# Designing a nanobody against a Megamonas L7Ae family protein

The target is a Megamonas protein of the ribosomal L7Ae/L30e/S12e/Gadd45 family, or possibly one domain of it. The site is mostly helical and combines hydrophobic side chains with many lysines and arginines.

Target sequence: MKSRKLINILSMACRAGKILSGEFVIEKALAGRHNIKLILLAEDTAQATQAKYEKLAEKHKILLRKTPLTKEELANSIGKTDRAAAAVCDDGFGKAVLKILDN

Starting nanobody: EVQLVESGGGLVQPGGSLTLSCAASGFSVSGKNMAWYRQAPGKKRELVAGIFELDIIFYMDSVKGRFTISRDNAKNSVYLQMNSLRAEDTAVYYCATEDLRSDPRKKGRPELLWGQGTLVTVSS

Modelled complex:
Amino acid sequence: MKSRKLINILSMACRAGKILSGEFVIEKALAGRHNIKLILLAEDTAQATQAKYEKLAEKHKILLRKTPLTKEELANSIGKTDRAAAAVCDDGFGKAVLKILDN
Amino acid sequence: EVQLVESGGGLVQPGGSLTLSCAASGFSVSGKNMAWYRQAPGKKRELVAGIFELDIIFYMDSVKGRFTISRDNAKNSVYLQMNSLRAEDTAVYYCATEDLRSDPRKKGRPELLWGQGTLVTVSS
Repeated sequence: MKSRKLINILSMACRAGKILSGEFVIEKALAGRHNIKLILLAEDTAQATQAKYEKLAEKHKILLRKTPLTKEELANSIGKTDRAAAAVCDDGFGKAVLKILDN
Repeated sequence: EVQLVESGGGLVQPGGSLTLSCAASGFSVSGKNMAWYRQAPGKKRELVAGIFELDIIFYMDSVKGRFTISRDNAKNSVYLQMNSLRAEDTAVYYCATEDLRSDPRKKGRPELLWGQGTLVTVSS
């Protein structure tokens, strides 16, 4: 199941220190030196928040994908509570996530 | 009982090679996300290599070209071939997989199943 597979990859990436989350944290990273490869949105992200991340991703030329995960599921996968988005900060993990989402 | 057992660690000189093995029991490694982590003294545990669903492979930058992860479904095992070892590769190496029984609705991060670790020492 795509959601279970995605949760597992994100959990492993988080334990490897390759996940950023939180709107402020992601914005600050993008404004400076960063290695963000992919921004993921929860399926139930508010429209205004989604529009903000879409604008950030376009400005910084970062891939963006909407996931089938709720904010709760996305946050749980990375040991947080209630997260609208997460940034994958590694090319290998980014490719793995894209393969799950685009397959 | 679900278990991961690492073996193959030891003392080796710089430039040497070791093969680590991770034998799984209680579940099949086939099609699972399997990984090797390491923890050096005073450092956080870090992902070294992973072999994921659809055989997508990850290596941390410092081991690319030197380490090779592989899976043998018949032996229900995952391996880490380590070549051209350096002093900075000294660590306890852990095999890991995600606990497939984890409920994504439970609060907190999904658990990982870890082995006991095997020590690799690279020293003159």

Residues are numbered sequentially along each chain, not by an antibody scheme. All structures and outcomes here are computed predictions about the interface, not measurements. Each mutant is made from, and compared with, the current lead, initially the starting nanobody.

## 1. L54F and E98N

In the binder, L54 of CDR2 rests against target K99, while E98 of CDR3 touches and hydrogen bonds to target N8. Together, the mutations are predicted to improve binding, and this mutant becomes the current lead.

F54 stays against K99. N98 makes backbone-mediated hydrogen bonds with N8 and also reaches target M12. Binder A35 and I56 gain contacts with target M12 and K95, respectively. A shorter, neutral amide may fit better beside the methionine, although neither mutation can be credited alone.

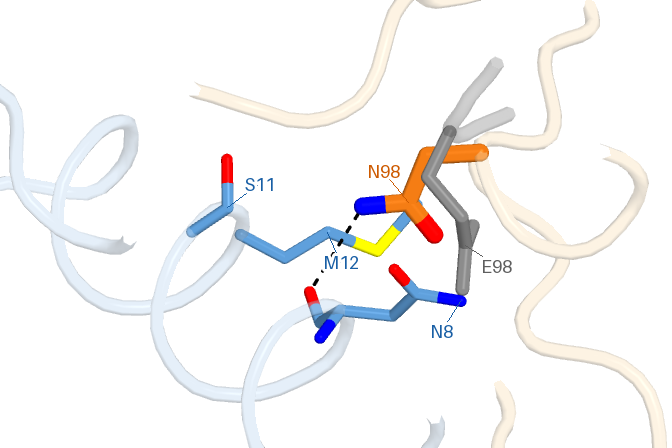
E98N beside target N8, S11 and M12, with the old side chain in gray, the new one in orange and target residues in blue. Throughout, dashed lines are the polar contacts of just the one model drawn; some don't hold up in repeat predictions, and the text doesn't count them.

## 2. F58T

The ring of F58, in CDR2, lies across target A16, K18, D90 and F93. Threonine ranks far better and is carried forward.

T58 hydrogen bonds to D90 and sits against target G92 and F93. The likely advantage is a compact side chain whose hydroxyl gives the aspartate a polar partner.

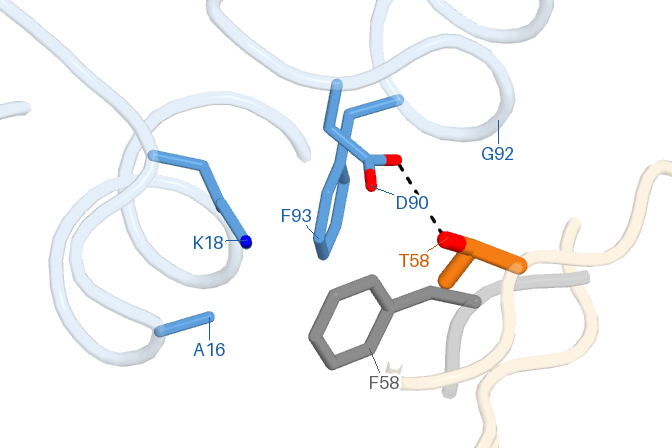
F58T with target A16, K18, D90, G92 and F93.

## 3. T58I

Isoleucine preserves the branched shape of T58, which touches target G92 and F93, but lacks the hydroxyl that bonds to target D90. The calculation strongly disfavors it, so T58 stays.

I58 still meets G92 and F93, but the hydrogen bond is gone, suggesting that this bond matters. Elsewhere, binder A35 loses target M12 and binder F52 loses target A96. A new salt bridge from binder K107 to target E72 does not compensate.

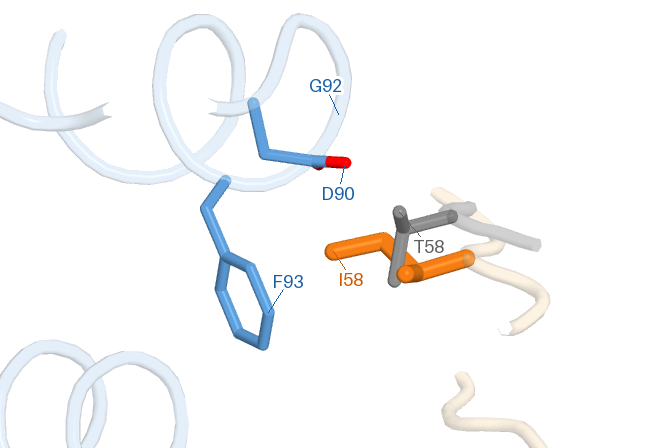
T58I near target D90, G92 and F93.

## 4. N98F

Binder N98 hydrogen bonds to the backbone of target N8 and nestles against N8 and M12. With phenylalanine here, the mutant underperforms in silico by a wide margin.

F98 touches target N8, S11 and M12 without the hydrogen bond, and neighboring binder D99 also loses its bond to N8. The bulky ring probably disrupts a polar arrangement that extra packing cannot replace.

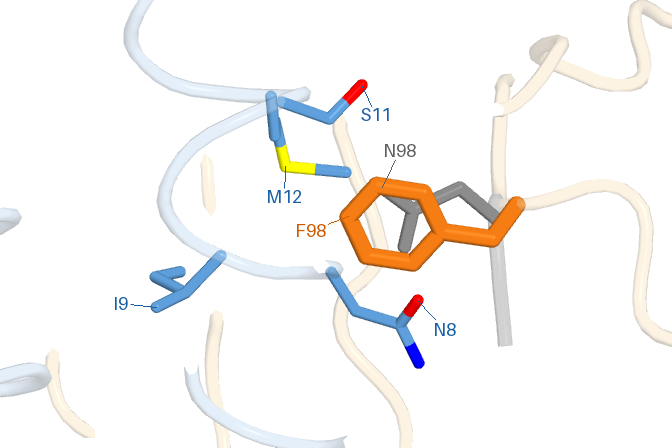
N98F alongside target N8, I9, S11 and M12.

## 5. N33D and F54R

N33, in CDR1, contacts target I9 and M12, and binder F54 leans on target K99. The pair of mutations is expected to hurt and is not kept.

D33 retains both neighbors, placing a charge beside hydrophobic groups. R54 hydrogen bonds to target N103 but brings its positive charge close to K99. Either mismatch could account for the decline.

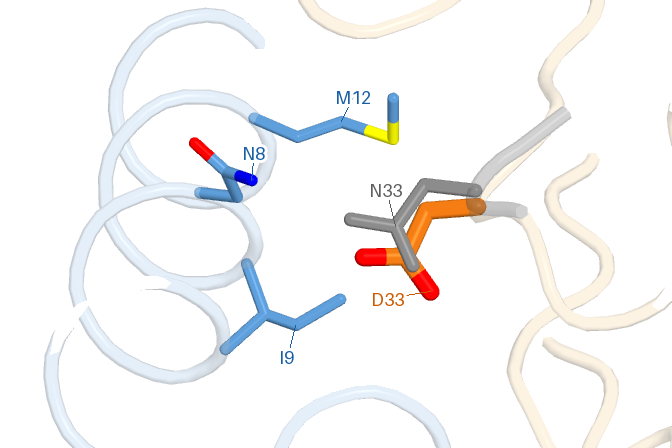
N33D with target N8, I9 and M12.

## 6. T58Y

Tyrosine, like the T58 it replaces, has a hydroxyl, the group through which the current lead bonds to target D90. This mutant ranks worse, and threonine remains.

Y58 spreads over target A16, K18, D90 and F93, as phenylalanine does, and makes no hydrogen bond to D90. The hydroxyl apparently needs a short side chain to position it.

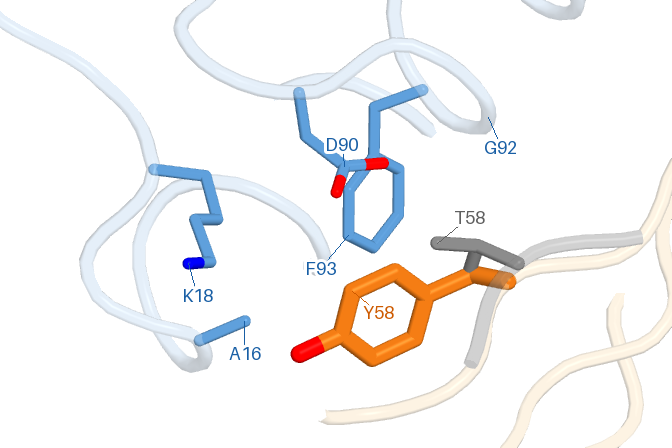
T58Y among target A16, K18, D90, G92 and F93.

## 7. A35R and S102W

A35 of CDR1 sits against target M12, whereas S102 of CDR3 only grazes target R4. Enlarging both is predicted to impair binding severely, and neither mutation is retained.

The mutant cannot be placed reliably on the target, so its contacts are unknown. Arginine may be too large for the space beside M12, but the tryptophan could also be responsible.

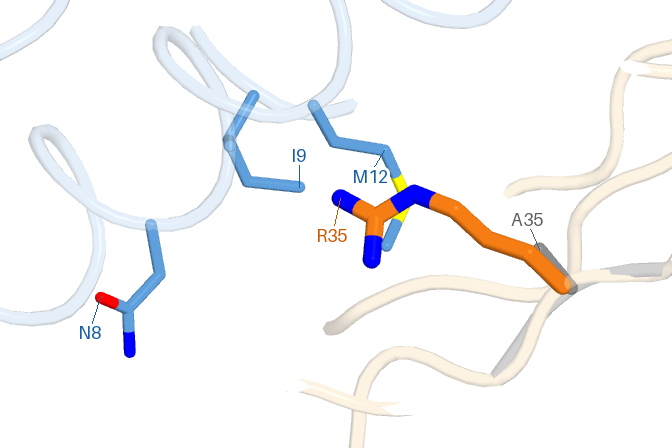
A35R, with the mutant laid onto the current lead's pose, near target N8, I9 and M12.

## 8. P110D

P110, in CDR3, touches target S11. Aspartate leaves the ranking essentially unchanged, and the current lead stands.

D110 has no consistent contact with the target, so the proline's contact seems to contribute little in this design.

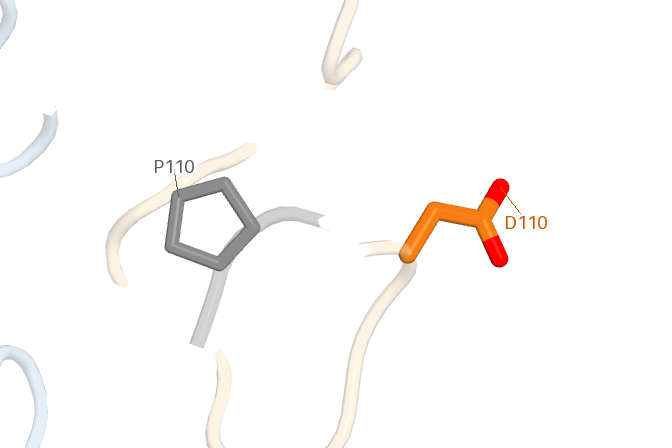
P110D, with the earlier binder laid onto the new pose and no target residue close enough to draw.

## 9. F54L and I56Y

Both positions lie in CDR2, where F54 meets target K99 and I56 meets target K95, A96 and K99. The calculation disfavors the combination, which is set aside.

L54 and Y56 keep the same partners, while binder N98 loses touch with target M12. These contacts do not clearly explain the result or show which mutation causes it.

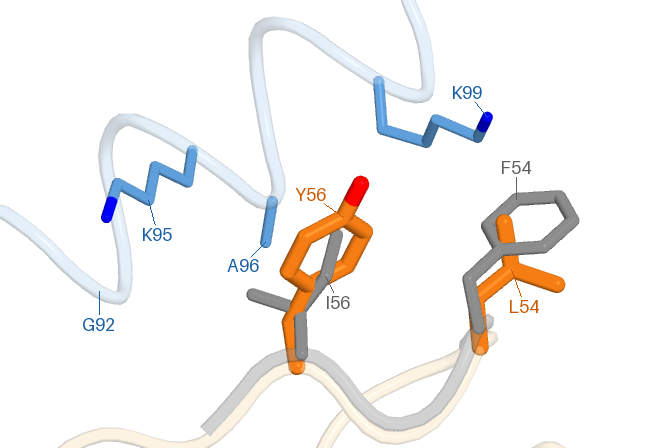
I56Y and F54L beside target G92, K95, A96 and K99.

## 10. R105F

R105, in CDR3, has no stable partner on the target. The phenylalanine mutant outperforms the current lead in silico and takes its place.

F105 settles against target S3, I7 and E73. In the binder's framework, Y37 gains a hydrogen bond to the backbone of target M12 and a contact with target A16, although a few contacts elsewhere disappear. The ring probably helps by turning an idle loop position into a packing surface.

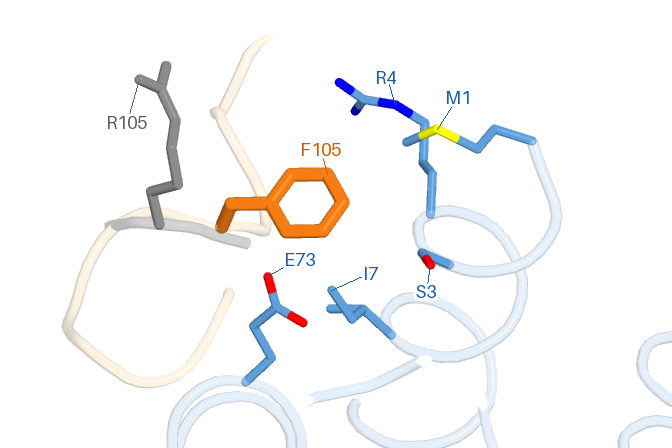
R105F with target M1, S3, R4, I7 and E73.

## 11. F52W and F54L

F52 of CDR2 occupies a hydrophobic patch formed by target I9, F93 and A96, and binder F54 adjoins target K99. The double mutant ranks worse, so both phenylalanines stay.

W52 adds target M12 to its neighbors and L54 still reaches K99. However, binder A35 loses M12, and binder E111 loses a salt bridge to target R15. The larger ring may shift the interface, though F54L could share the blame.

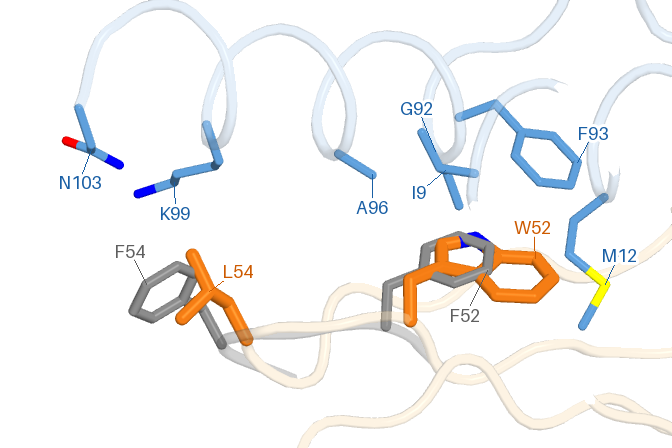
F52W and F54L with target residues including I9, M12, F93, A96 and K99.

## 12. N33D and I56T

Binder N33 now touches target M12, while binder I56 lies along target G92, K95, A96 and K99. These mutations are predicted to impair binding and are dropped.

D33 contacts target I9 and M12, and the smaller T56 no longer reaches K99. Both a poorly placed charge and reduced hydrophobic packing are plausible causes, and this mutant does not separate them.

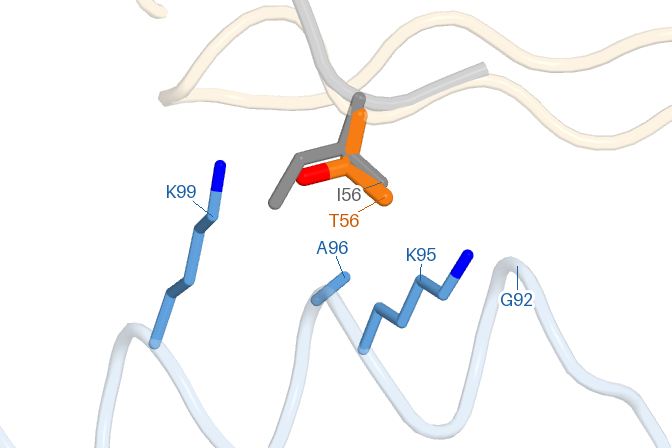
I56T next to target G92, K95, A96 and K99.

## 13. P104T and K106R

In CDR3, P104 rests on target R4 and I7, and K106 forms a backbone hydrogen bond with target N76. Changing both is expected to hurt, leaving the current lead in place.

Neither new residue holds a lasting contact, and binder F105, between them, loses target S3. The salt bridge from binder E111 to target R15 also goes. An altered loop shape could explain these scattered losses.

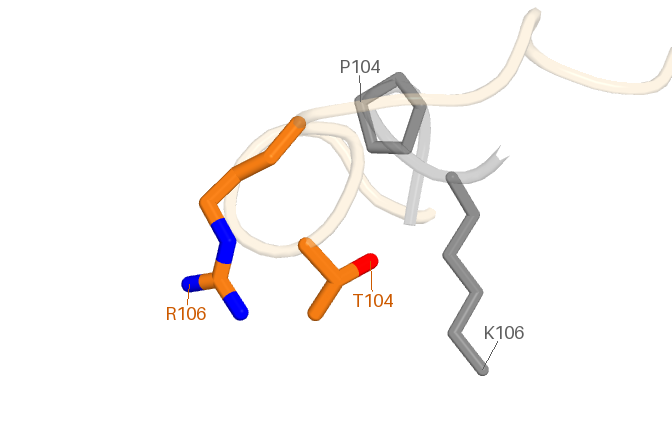
P104T and K106R, with the earlier binder laid onto the new pose and no target residue within drawing range.

## 14. F54L and R109L

Binder F54 contacts target K99. R109, in CDR3, touches target R15, I78 and G79, which puts two positive charges close together. The mutant ranks about level with the current lead and is not adopted.

L54 keeps K99, while L109 covers target S11, C14, R15, I78 and G79 without the charge conflict. A gain at 109 might offset a loss at 54, or both mutations might be nearly neutral.

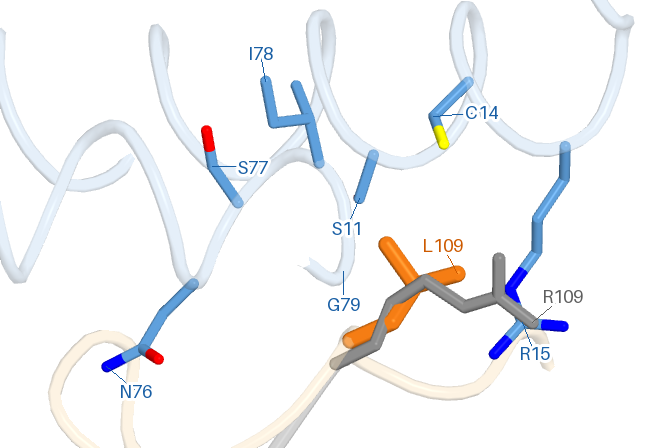
R109L with target residues including S11, C14, R15, I78 and G79.

## 15. P104V

Here binder P104, which lies against target R4 and I7, changes alone. Valine underperforms in silico, so proline is retained.

Although hydrophobic, V104 finds no regular partner, and binder F105 loses target E73. As with threonine at this position, the loop may miss the backbone constraint of the proline ring.

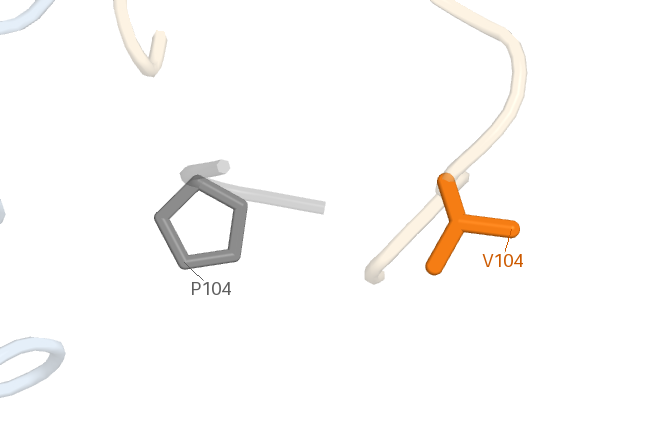
P104V, with the earlier binder laid onto the new pose and no target residue near enough to show.

## 16. K106V

Binder K106 engages target N76 through a backbone hydrogen bond. Its replacement is disfavored by the calculation and is not carried forward.

V106 loses that bond and merely brushes target R4, while binder Y37 loses its hold on target M12 and A16. Since the arginine mutant also lacks the N76 bond, loop geometry may matter more here than charge alone.

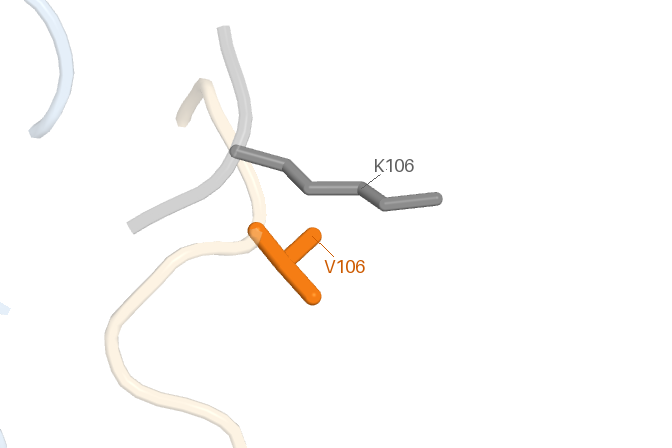
K106V, with no target residue close enough to draw.

## What this target wants from a binder

The best design is mutant 10, which carries L54F, F58T, E98N and R105F. It ranks far better than the starting nanobody, and its interface is predicted with confidence.

Final sequence: EVQLVESGGGLVQPGGSLTLSCAASGFSVSGKNMAWYRQAPGKKRELVAGIFEFDIITYMDSVKGRFTISRDNAKNSVYLQMNSLRAEDTAVYYCATNDLRSDPFKKGRPELLWGQGTLVTVSS

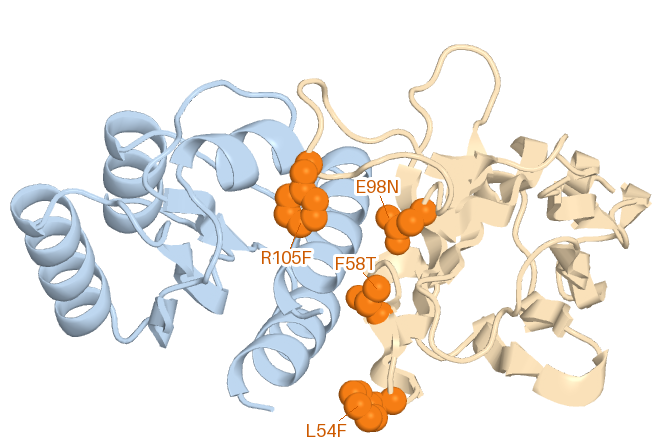
The final complex, with the target in pale blue, the binder in pale orange and side chains that differ from the start as orange spheres.

The clearest preferences come from single mutations. At binder position 58, the predictions favor a small hydrogen bond donor for target D90, with threonine ahead of phenylalanine, isoleucine and tyrosine. At 98 they favor a compact amide beside target N8 over an aromatic ring. At 105 they prefer a ring against target S3, I7 and E73, flanked by binder P104 and K106, which probably maintain the loop's shape.

Paired mutations give less certain guidance. They support keeping binder F52, F54 and I56 as a hydrophobic face against target I9, F93, A96 and K99, with neutral N33 and small A35 in the binder beside target M12. Binder positions 109 and 110 appear more tolerant.

The predictions argue against bulky or purely nonpolar residues at binder positions 58 and 98, against disturbing the residues on either side of F105 and, more tentatively, against adding charge beside target M12 or positive charge beside target K99.